Student: The target is a bacterial Rieske family ferredoxin: MNARLIDLCPATDWIDVCAVDDIDEEDVLRFDHAQRTYAIYRSADSAFFATDGLCSHEAIHLADGLVMDHVIECPKHNGRFDYRTGKALGAPVCVNLKTYPVRIEAGRVQLATEA

The starting binder is a nanobody: QVQLVESGGALVQPGGSLRLSCAASGFTDGILVERWYRQAPGKEREWVAGIRLIFGYISYEDSVEGRFTISRDDARNTVYLQMNSLKPEDTAVYYCAAIVRIGEHRKEKYWGQGTQVTVSS

Structure prediction before any mutation:
Amino acid sequence: MNARLIDLCPATDWIDVCAVDDIDEEDVLRFDHAQRTYAIYRSADSAFFATDGLCSHEAIHLADGLVMDHVIECPKHNGRFDYRTGKALGAPVCVNLKTYPVRIEAGRVQLATEA
Amino acid sequence: QVQLVESGGALVQPGGSLRLSCAASGFTDGILVERWYRQAPGKEREWVAGIRLIFGYISYEDSVEGRFTISRDDARNTVYLQMNSLKPEDTAVYYCAAIVRIGEHRKEKYWGQGTQVTVSS
């Protein structure tokens, strides 16, 4: 069942990920939590984003891929996604990634896994 | 397994130009992307420019676009940063970095030791 849009204001559990400086600009970090895995991105202008950790085309972790501009490139078949929106950017990938809210609180990167 | 050596940093006046070089040696067949970063005193290191080796995609941080040009000489395994119209805010230690495929699915990042660029009158 899909989450209801009218519940966009419930209390959100923010999960601590890392310090801001643990991720270089134009880079990505793997984060495992509660038997799930995520990819956390830092853009060239120091904005932060999160997607599912596994590439939708193959069970390969996106943190082993390449960040270039707002694109994450999967390591095996060079499938590319916009990591801000999760949008697949063409063959071989055609299924979007789920994205998750990220915030910065007191120098810490925090993730909301139930968005 | 990969060594990166930067060169070309110098003291120049505002409006001047410099060309930085980053020579790669060792296991260079696995290099996927090369990037320039810079770090001014008391600041975090920031990304400047990058080049994806296979498809030749190039990108720049907004404040340097139009003034800096990244390029690569494949035969020499050397990446360059041509810096024109230099400003005092470009003063920093400039670092070359390479992202290298290790094994089947792993990557690792390698850094040079940096080269100092100083722009002052």

How does it sit?

Tutor: The structures and binding outcomes are all computed estimates, and none has been measured. Numbering is sequential along each chain, not by antibody convention.

The binder's Leu32, Val33, Arg52 and Ile99 gather around target Leu66. In CDR3, Lys107 and Lys109 meet acidic side chains, while framework residues Tyr37 and Trp47 hydrogen-bond to target Glu25.

Student: What happens with histidine in place of the binder's Lys107?

Tutor: Lys107 forms a salt bridge with target Asp27, hydrogen-bonds to the backbone of Ala63 and Gly65, and rests against Asp64. Predicted binding is reduced, and the variant has no reliable placement. Histidine, shorter and mostly neutral, probably cannot replace lysine's charged tip.

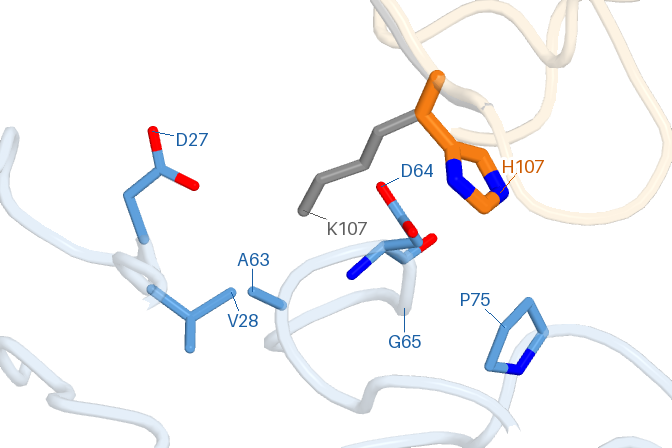
Histidine (orange) in place of Lys107 (gray), overlaid on the earlier pose, with target Asp27, Ala63 and Gly65 in blue. In every panel, a dashed line is a polar contact in that particular model; the text follows the consensus of the predictions, so the two can differ.

Student: And serine in place of Arg52?

Tutor: This CDR2 arginine lies against target Leu66 and pairs with Glu73. The variant ranks worse, with an uncertain pose. Serine likely lacks the reach and charge for those jobs.

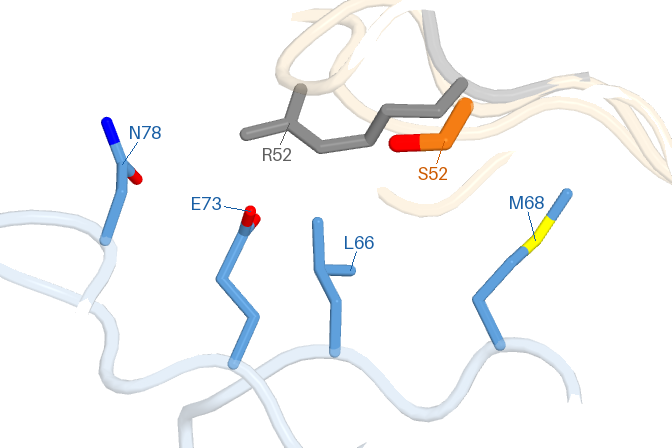
Serine in place of Arg52, overlaid on the earlier pose near target Leu66 and Glu73.

Student: What about glycine in place of Val33, serine in place of Ile54 and histidine in place of Lys107 together?

Tutor: Val33 in CDR1 touches target Leu66, Ile54 in CDR2 has no steady partner, and Lys107 holds target Asp27. Predicted affinity is lower, and no clear pose emerges. The histidine could suffice to explain this, so the other swaps cannot be judged.

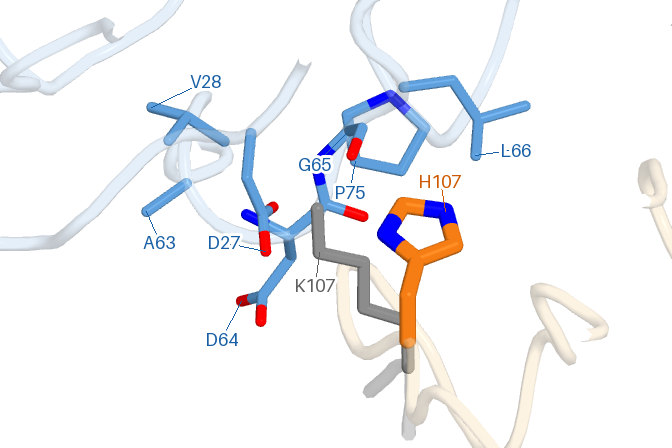
Histidine in place of Lys107, overlaid on the earlier pose near target Asp27 and Asp64.

Student: Proline in place of Gly30?

Tutor: Gly30, in CDR1, makes no lasting target contact. The swap brings a large predicted gain, and this variant becomes the working design. Proline makes none either, so contacts don't explain it; it may stiffen the loop in a useful shape.

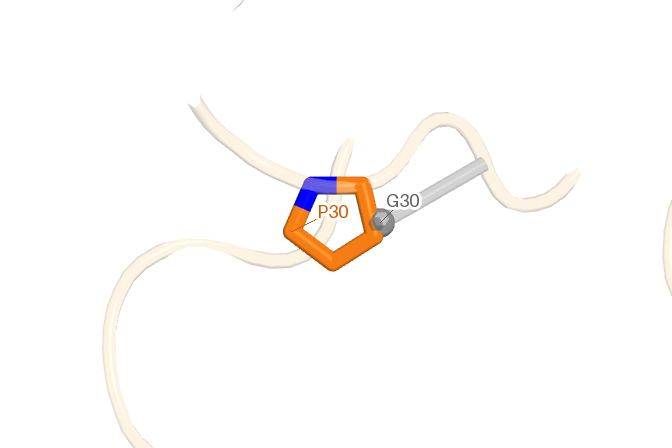
Proline in place of Gly30, with no target residue close enough to show.

Student: How does serine in place of Phe55 fare?

Tutor: This CDR2 residue also lacks a steady target partner. Predicted affinity falls far below the working design's, and the pose becomes uncertain. Contacts offer no reason, though the ring might support the loop's fold.

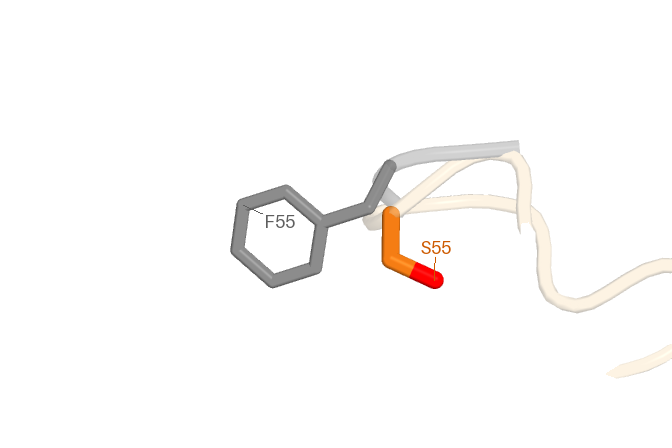
Serine in place of Phe55, overlaid on the earlier pose, with no target residue nearby.

Student: And histidine in place of Lys107, now with Pro30 present?

Tutor: Lys107 has its original contacts, plus a backbone hydrogen bond to target Asp64. The predicted loss is large, with no dependable pose. The proline apparently cannot compensate for the missing lysine.

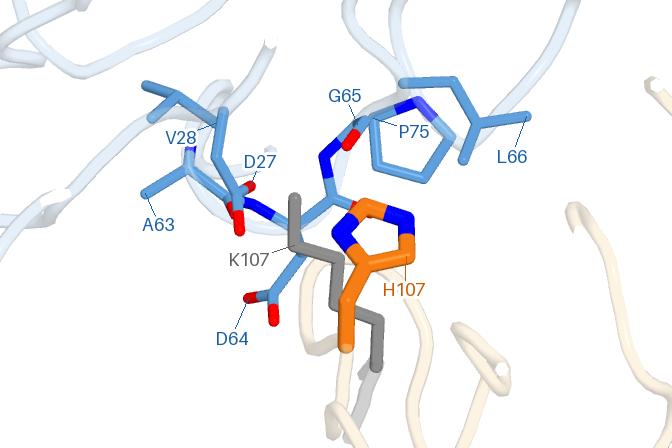
Histidine in place of Lys107, overlaid on the earlier pose beside target Asp27, Asp64 and Gly65.

Student: What of isoleucine in place of Leu53, alanine in place of Gly103 and tyrosine in place of His105?

Tutor: Leu53 in CDR2 and Gly103 in CDR3 have no stable target contacts, while His105 touches target Ile60 and Pro75. Predicted binding is improved, and all three swaps join the working design. Tyr105 lies against target Pro75 and Lys76, and the other two still have no partner. The larger ring may cover that patch better, but no swap can be credited alone.

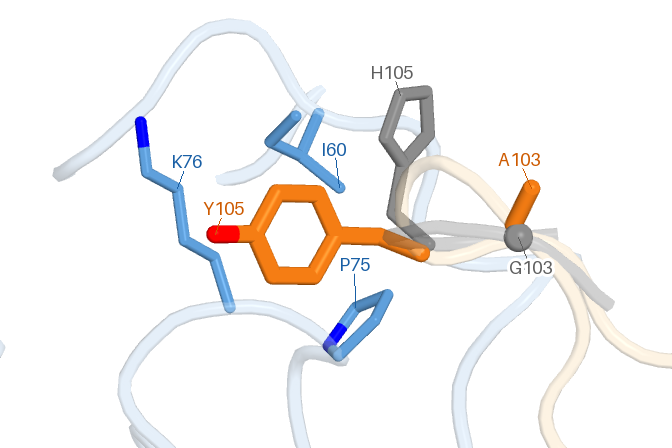
Tyrosine in place of His105 and alanine in place of Gly103, with target Ile60, Pro75 and Lys76.

Student: Tyrosine in place of Lys109?

Tutor: Lys109 forms salt bridges with target Asp24 and Asp27. This variant ranks far worse and cannot be placed with confidence. A neutral ring presumably serves those carboxylates poorly.

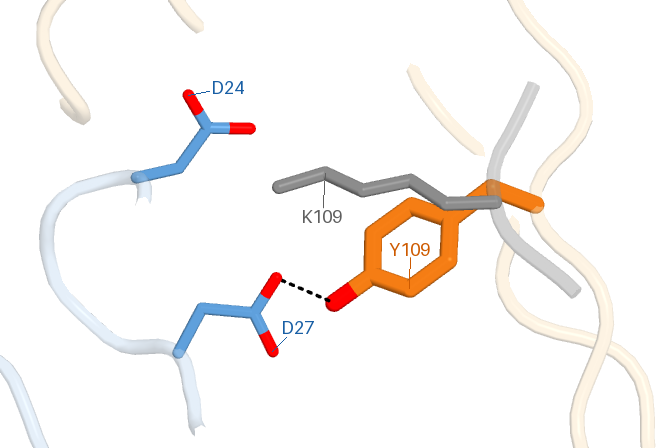
Tyrosine in place of Lys109, near target Asp24 and Asp27.

Student: What does phenylalanine in place of Tyr57 do?

Tutor: Tyr57, in CDR2, rests on target Met68 and Asp69 and hydrogen-bonds to the latter. Predicted affinity decreases sharply. Phenylalanine only grazes Met68, and binder Lys107 loses its backbone bond to target Asp64. Since only the hydroxyl is removed, its hydrogen bond probably anchors the ring.

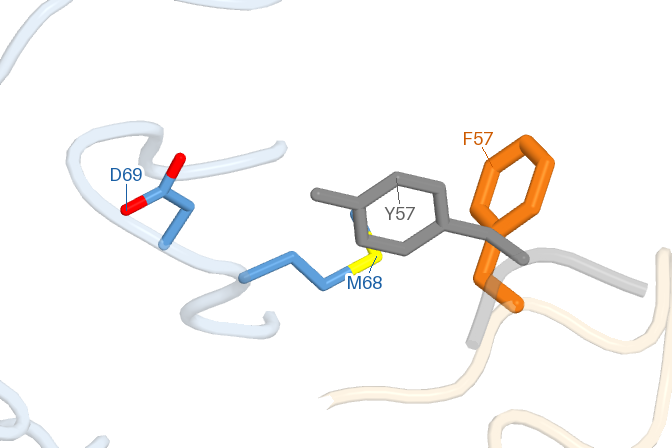
Phenylalanine in place of Tyr57, beside target Met68 and Asp69.

Student: And proline in place of Glu104?

Tutor: Glu104, in CDR3, has no consistent target contact. The result is a predicted loss. Proline gains no partner, and binder Arg101 comes away from target Pro75, perhaps because the constrained backbone reshapes the loop.

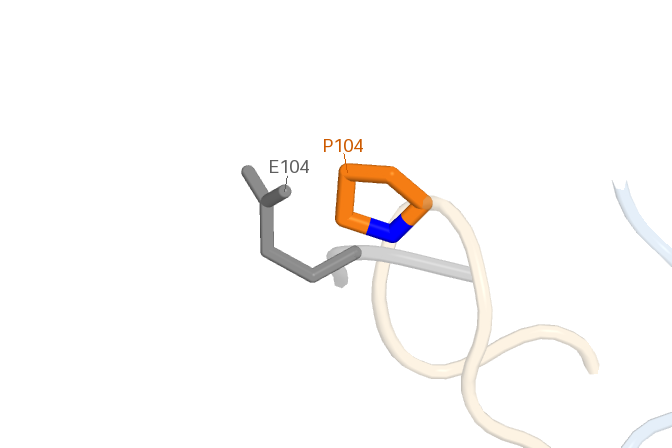
Proline in place of Glu104, with no target residue near enough to draw.

Student: How about histidine in place of Lys107 in this working design?

Tutor: The lysine still engages target Asp27 and the stretch from Ala63 to Gly65. Predicted binding is greatly reduced, again without a trustworthy pose. The repetition suggests this site needs a long, positive side chain.

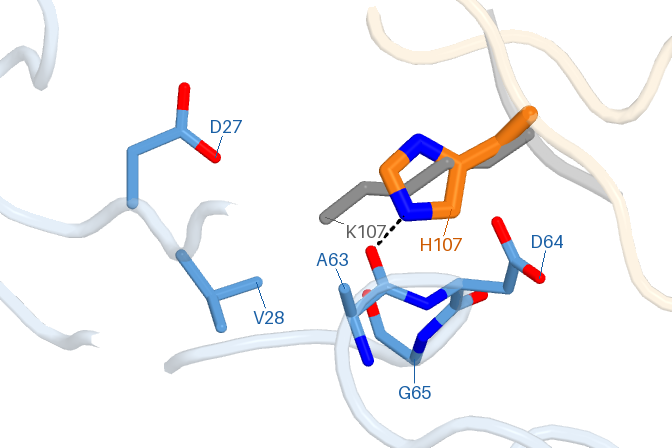
Histidine in place of Lys107, with target Asp27, Ala63, Asp64 and Gly65.

Student: Suppose there is lysine in place of Arg101, leucine in place of Lys107 and tyrosine in place of Lys109?

Tutor: Arg101, in CDR3, hydrogen-bonds to the backbone of target Asp64 and touches Pro75, while the lysines between them pair with target Asp24 and Asp27. Predicted affinity is far lower, and the pose is unresolved. Losing the salt bridges is a likely cause, which leaves the effect at position 101 unknown.

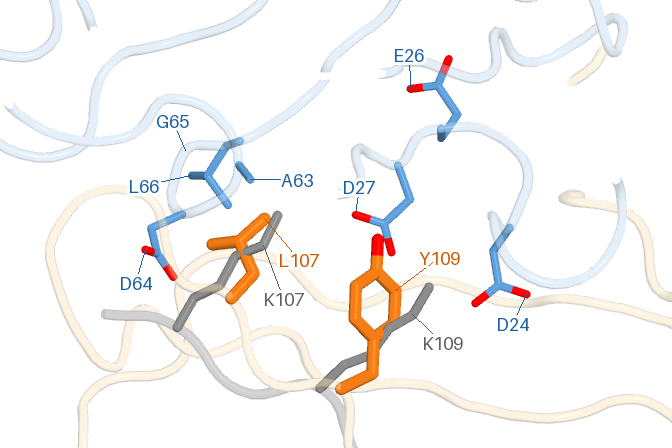
Leucine in place of Lys107 and tyrosine in place of Lys109, overlaid on the earlier pose near target Asp24 and Asp27.

Student: Or glycine in place of Arg101, arginine in place of Tyr105 and isoleucine in place of Arg106?

Tutor: On the target, Arg101 meets Asp64 and Pro75, Tyr105 meets Pro75 and Lys76, and Arg106 forms a salt bridge with Asp64. There is a large predicted loss, with no reliable placement. CDR3 probably loses its hold on that patch, though the swaps' shares cannot be separated.

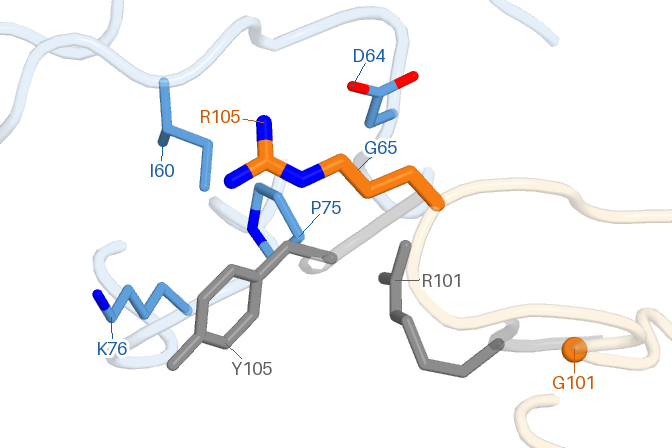
Arginine in place of Tyr105 and glycine in place of Arg101, near target Asp64, Pro75 and Lys76.

Student: Asparagine in place of Tyr105?

Tutor: The tyrosine covers target Pro75 and Lys76. The variant ranks far worse. Asparagine touches target Ile60 instead, and is probably too small and polar for this largely nonpolar surface.

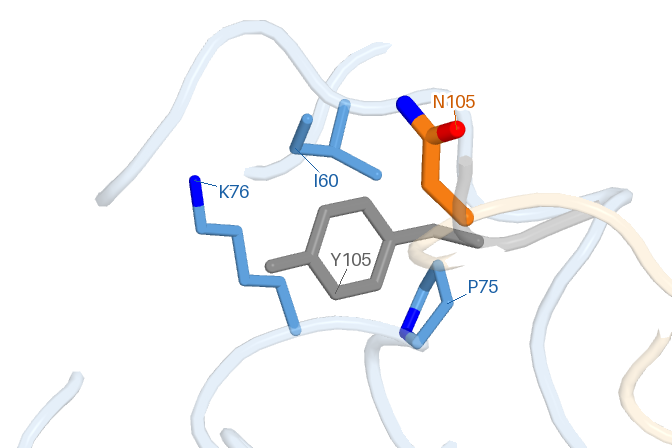
Asparagine in place of Tyr105, with target Ile60, Pro75 and Lys76.

Student: What about glycine in place of Val33 on its own?

Tutor: Val33 leans on target Leu66. Predicted affinity increases, and Gly33 enters the working design. Glycine has no steady target contact, and binder Leu32 and Arg35 stop packing against target Leu66 and Glu26, respectively, while binder Arg106 now presses against target Asp64. These contacts don't readily explain the gain; removing bulk may let the binder settle differently.

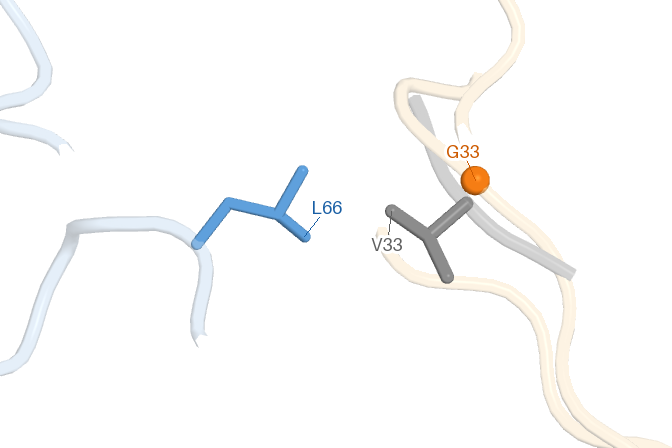
Glycine in place of Val33, beside target Leu66.

Student: And isoleucine in place of Tyr105?

Tutor: Tyr105 now touches target Ile60, Pro75 and Lys76. Predicted binding is essentially unchanged, so tyrosine stays. Isoleucine only brushes target Ile60, Asp64 and Pro75. Set beside asparagine, this suggests that nonpolar bulk matters more than the ring's exact contacts.

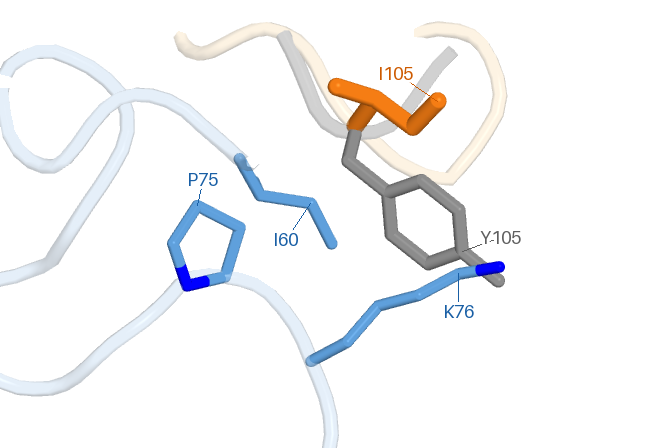
Isoleucine in place of Tyr105, with target Ile60, Pro75 and Lys76.

Student: What follows from tyrosine in place of Arg101, arginine in place of Tyr105 and asparagine in place of Lys107?

Tutor: Arg101 and Tyr105 share target Pro75, Arg101 and Lys107 bond to target Asp64, and Lys107 pairs with target Asp27. Predicted affinity is much lower, with no convincing pose. Losing Lys107 is a plausible cause, although the other swaps may contribute.

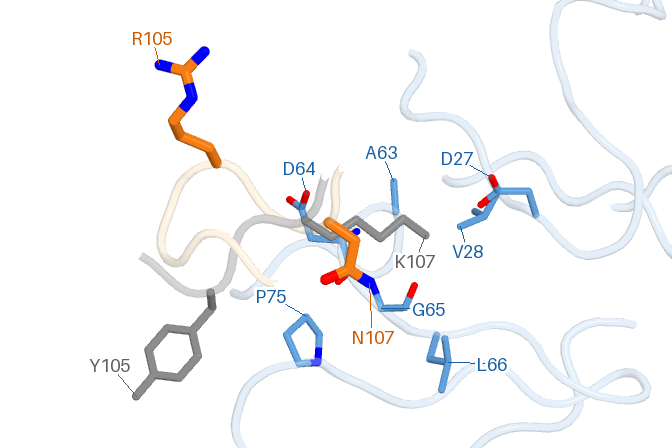
Asparagine in place of Lys107 and arginine in place of Tyr105, overlaid on the earlier pose near target Asp27, Asp64 and Pro75.

Student: Which design ranks best overall?

Tutor: The one carrying Pro30, Gly33, Ile53, Ala103 and Tyr105 ranks far better than the start, with a confidently predicted interface: QVQLVESGGALVQPGGSLRLSCAASGFTDPILGERWYRQAPGKEREWVAGIRIIFGYISYEDSVEGRFTISRDDARNTVYLQMNSLKPEDTAVYYCAAIVRIAEYRKEKYWGQGTQVTVSS

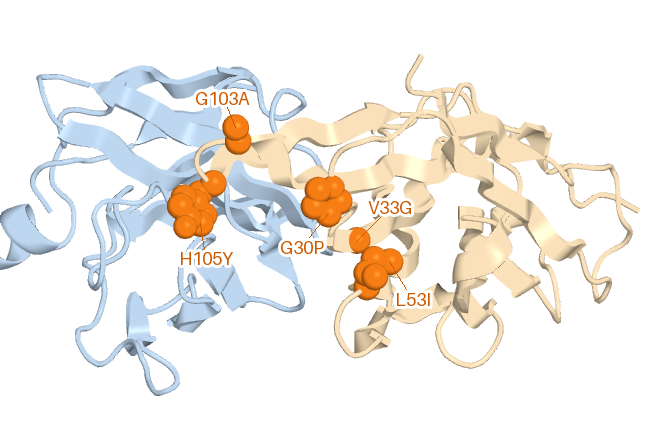
The whole final complex, with the target pale blue, the binder pale orange and side chains that differ from the start as orange spheres.

Student: So what does this target want from a binder?

Tutor: The predictions favor long, positive side chains facing its acidic surface: Lys107 at target Asp27, Lys109 at target Asp24 and Asp27, and Arg52 at target Glu73. They also favor Tyr57's hydroxyl at target Asp69 and a bulky, largely nonpolar residue at binder position 105, near target Pro75. The binder's Arg35, Tyr37, Trp47 and Arg101 add modelled hydrogen bonds, though none is swapped alone.

Away from direct contact, they favor Pro30, Gly33 and Phe55 in the binder, possibly for loop shape or fit. They argue against neutral replacements for either lysine, serine at 52 or 55, phenylalanine at 57, proline at 104 and asparagine at 105.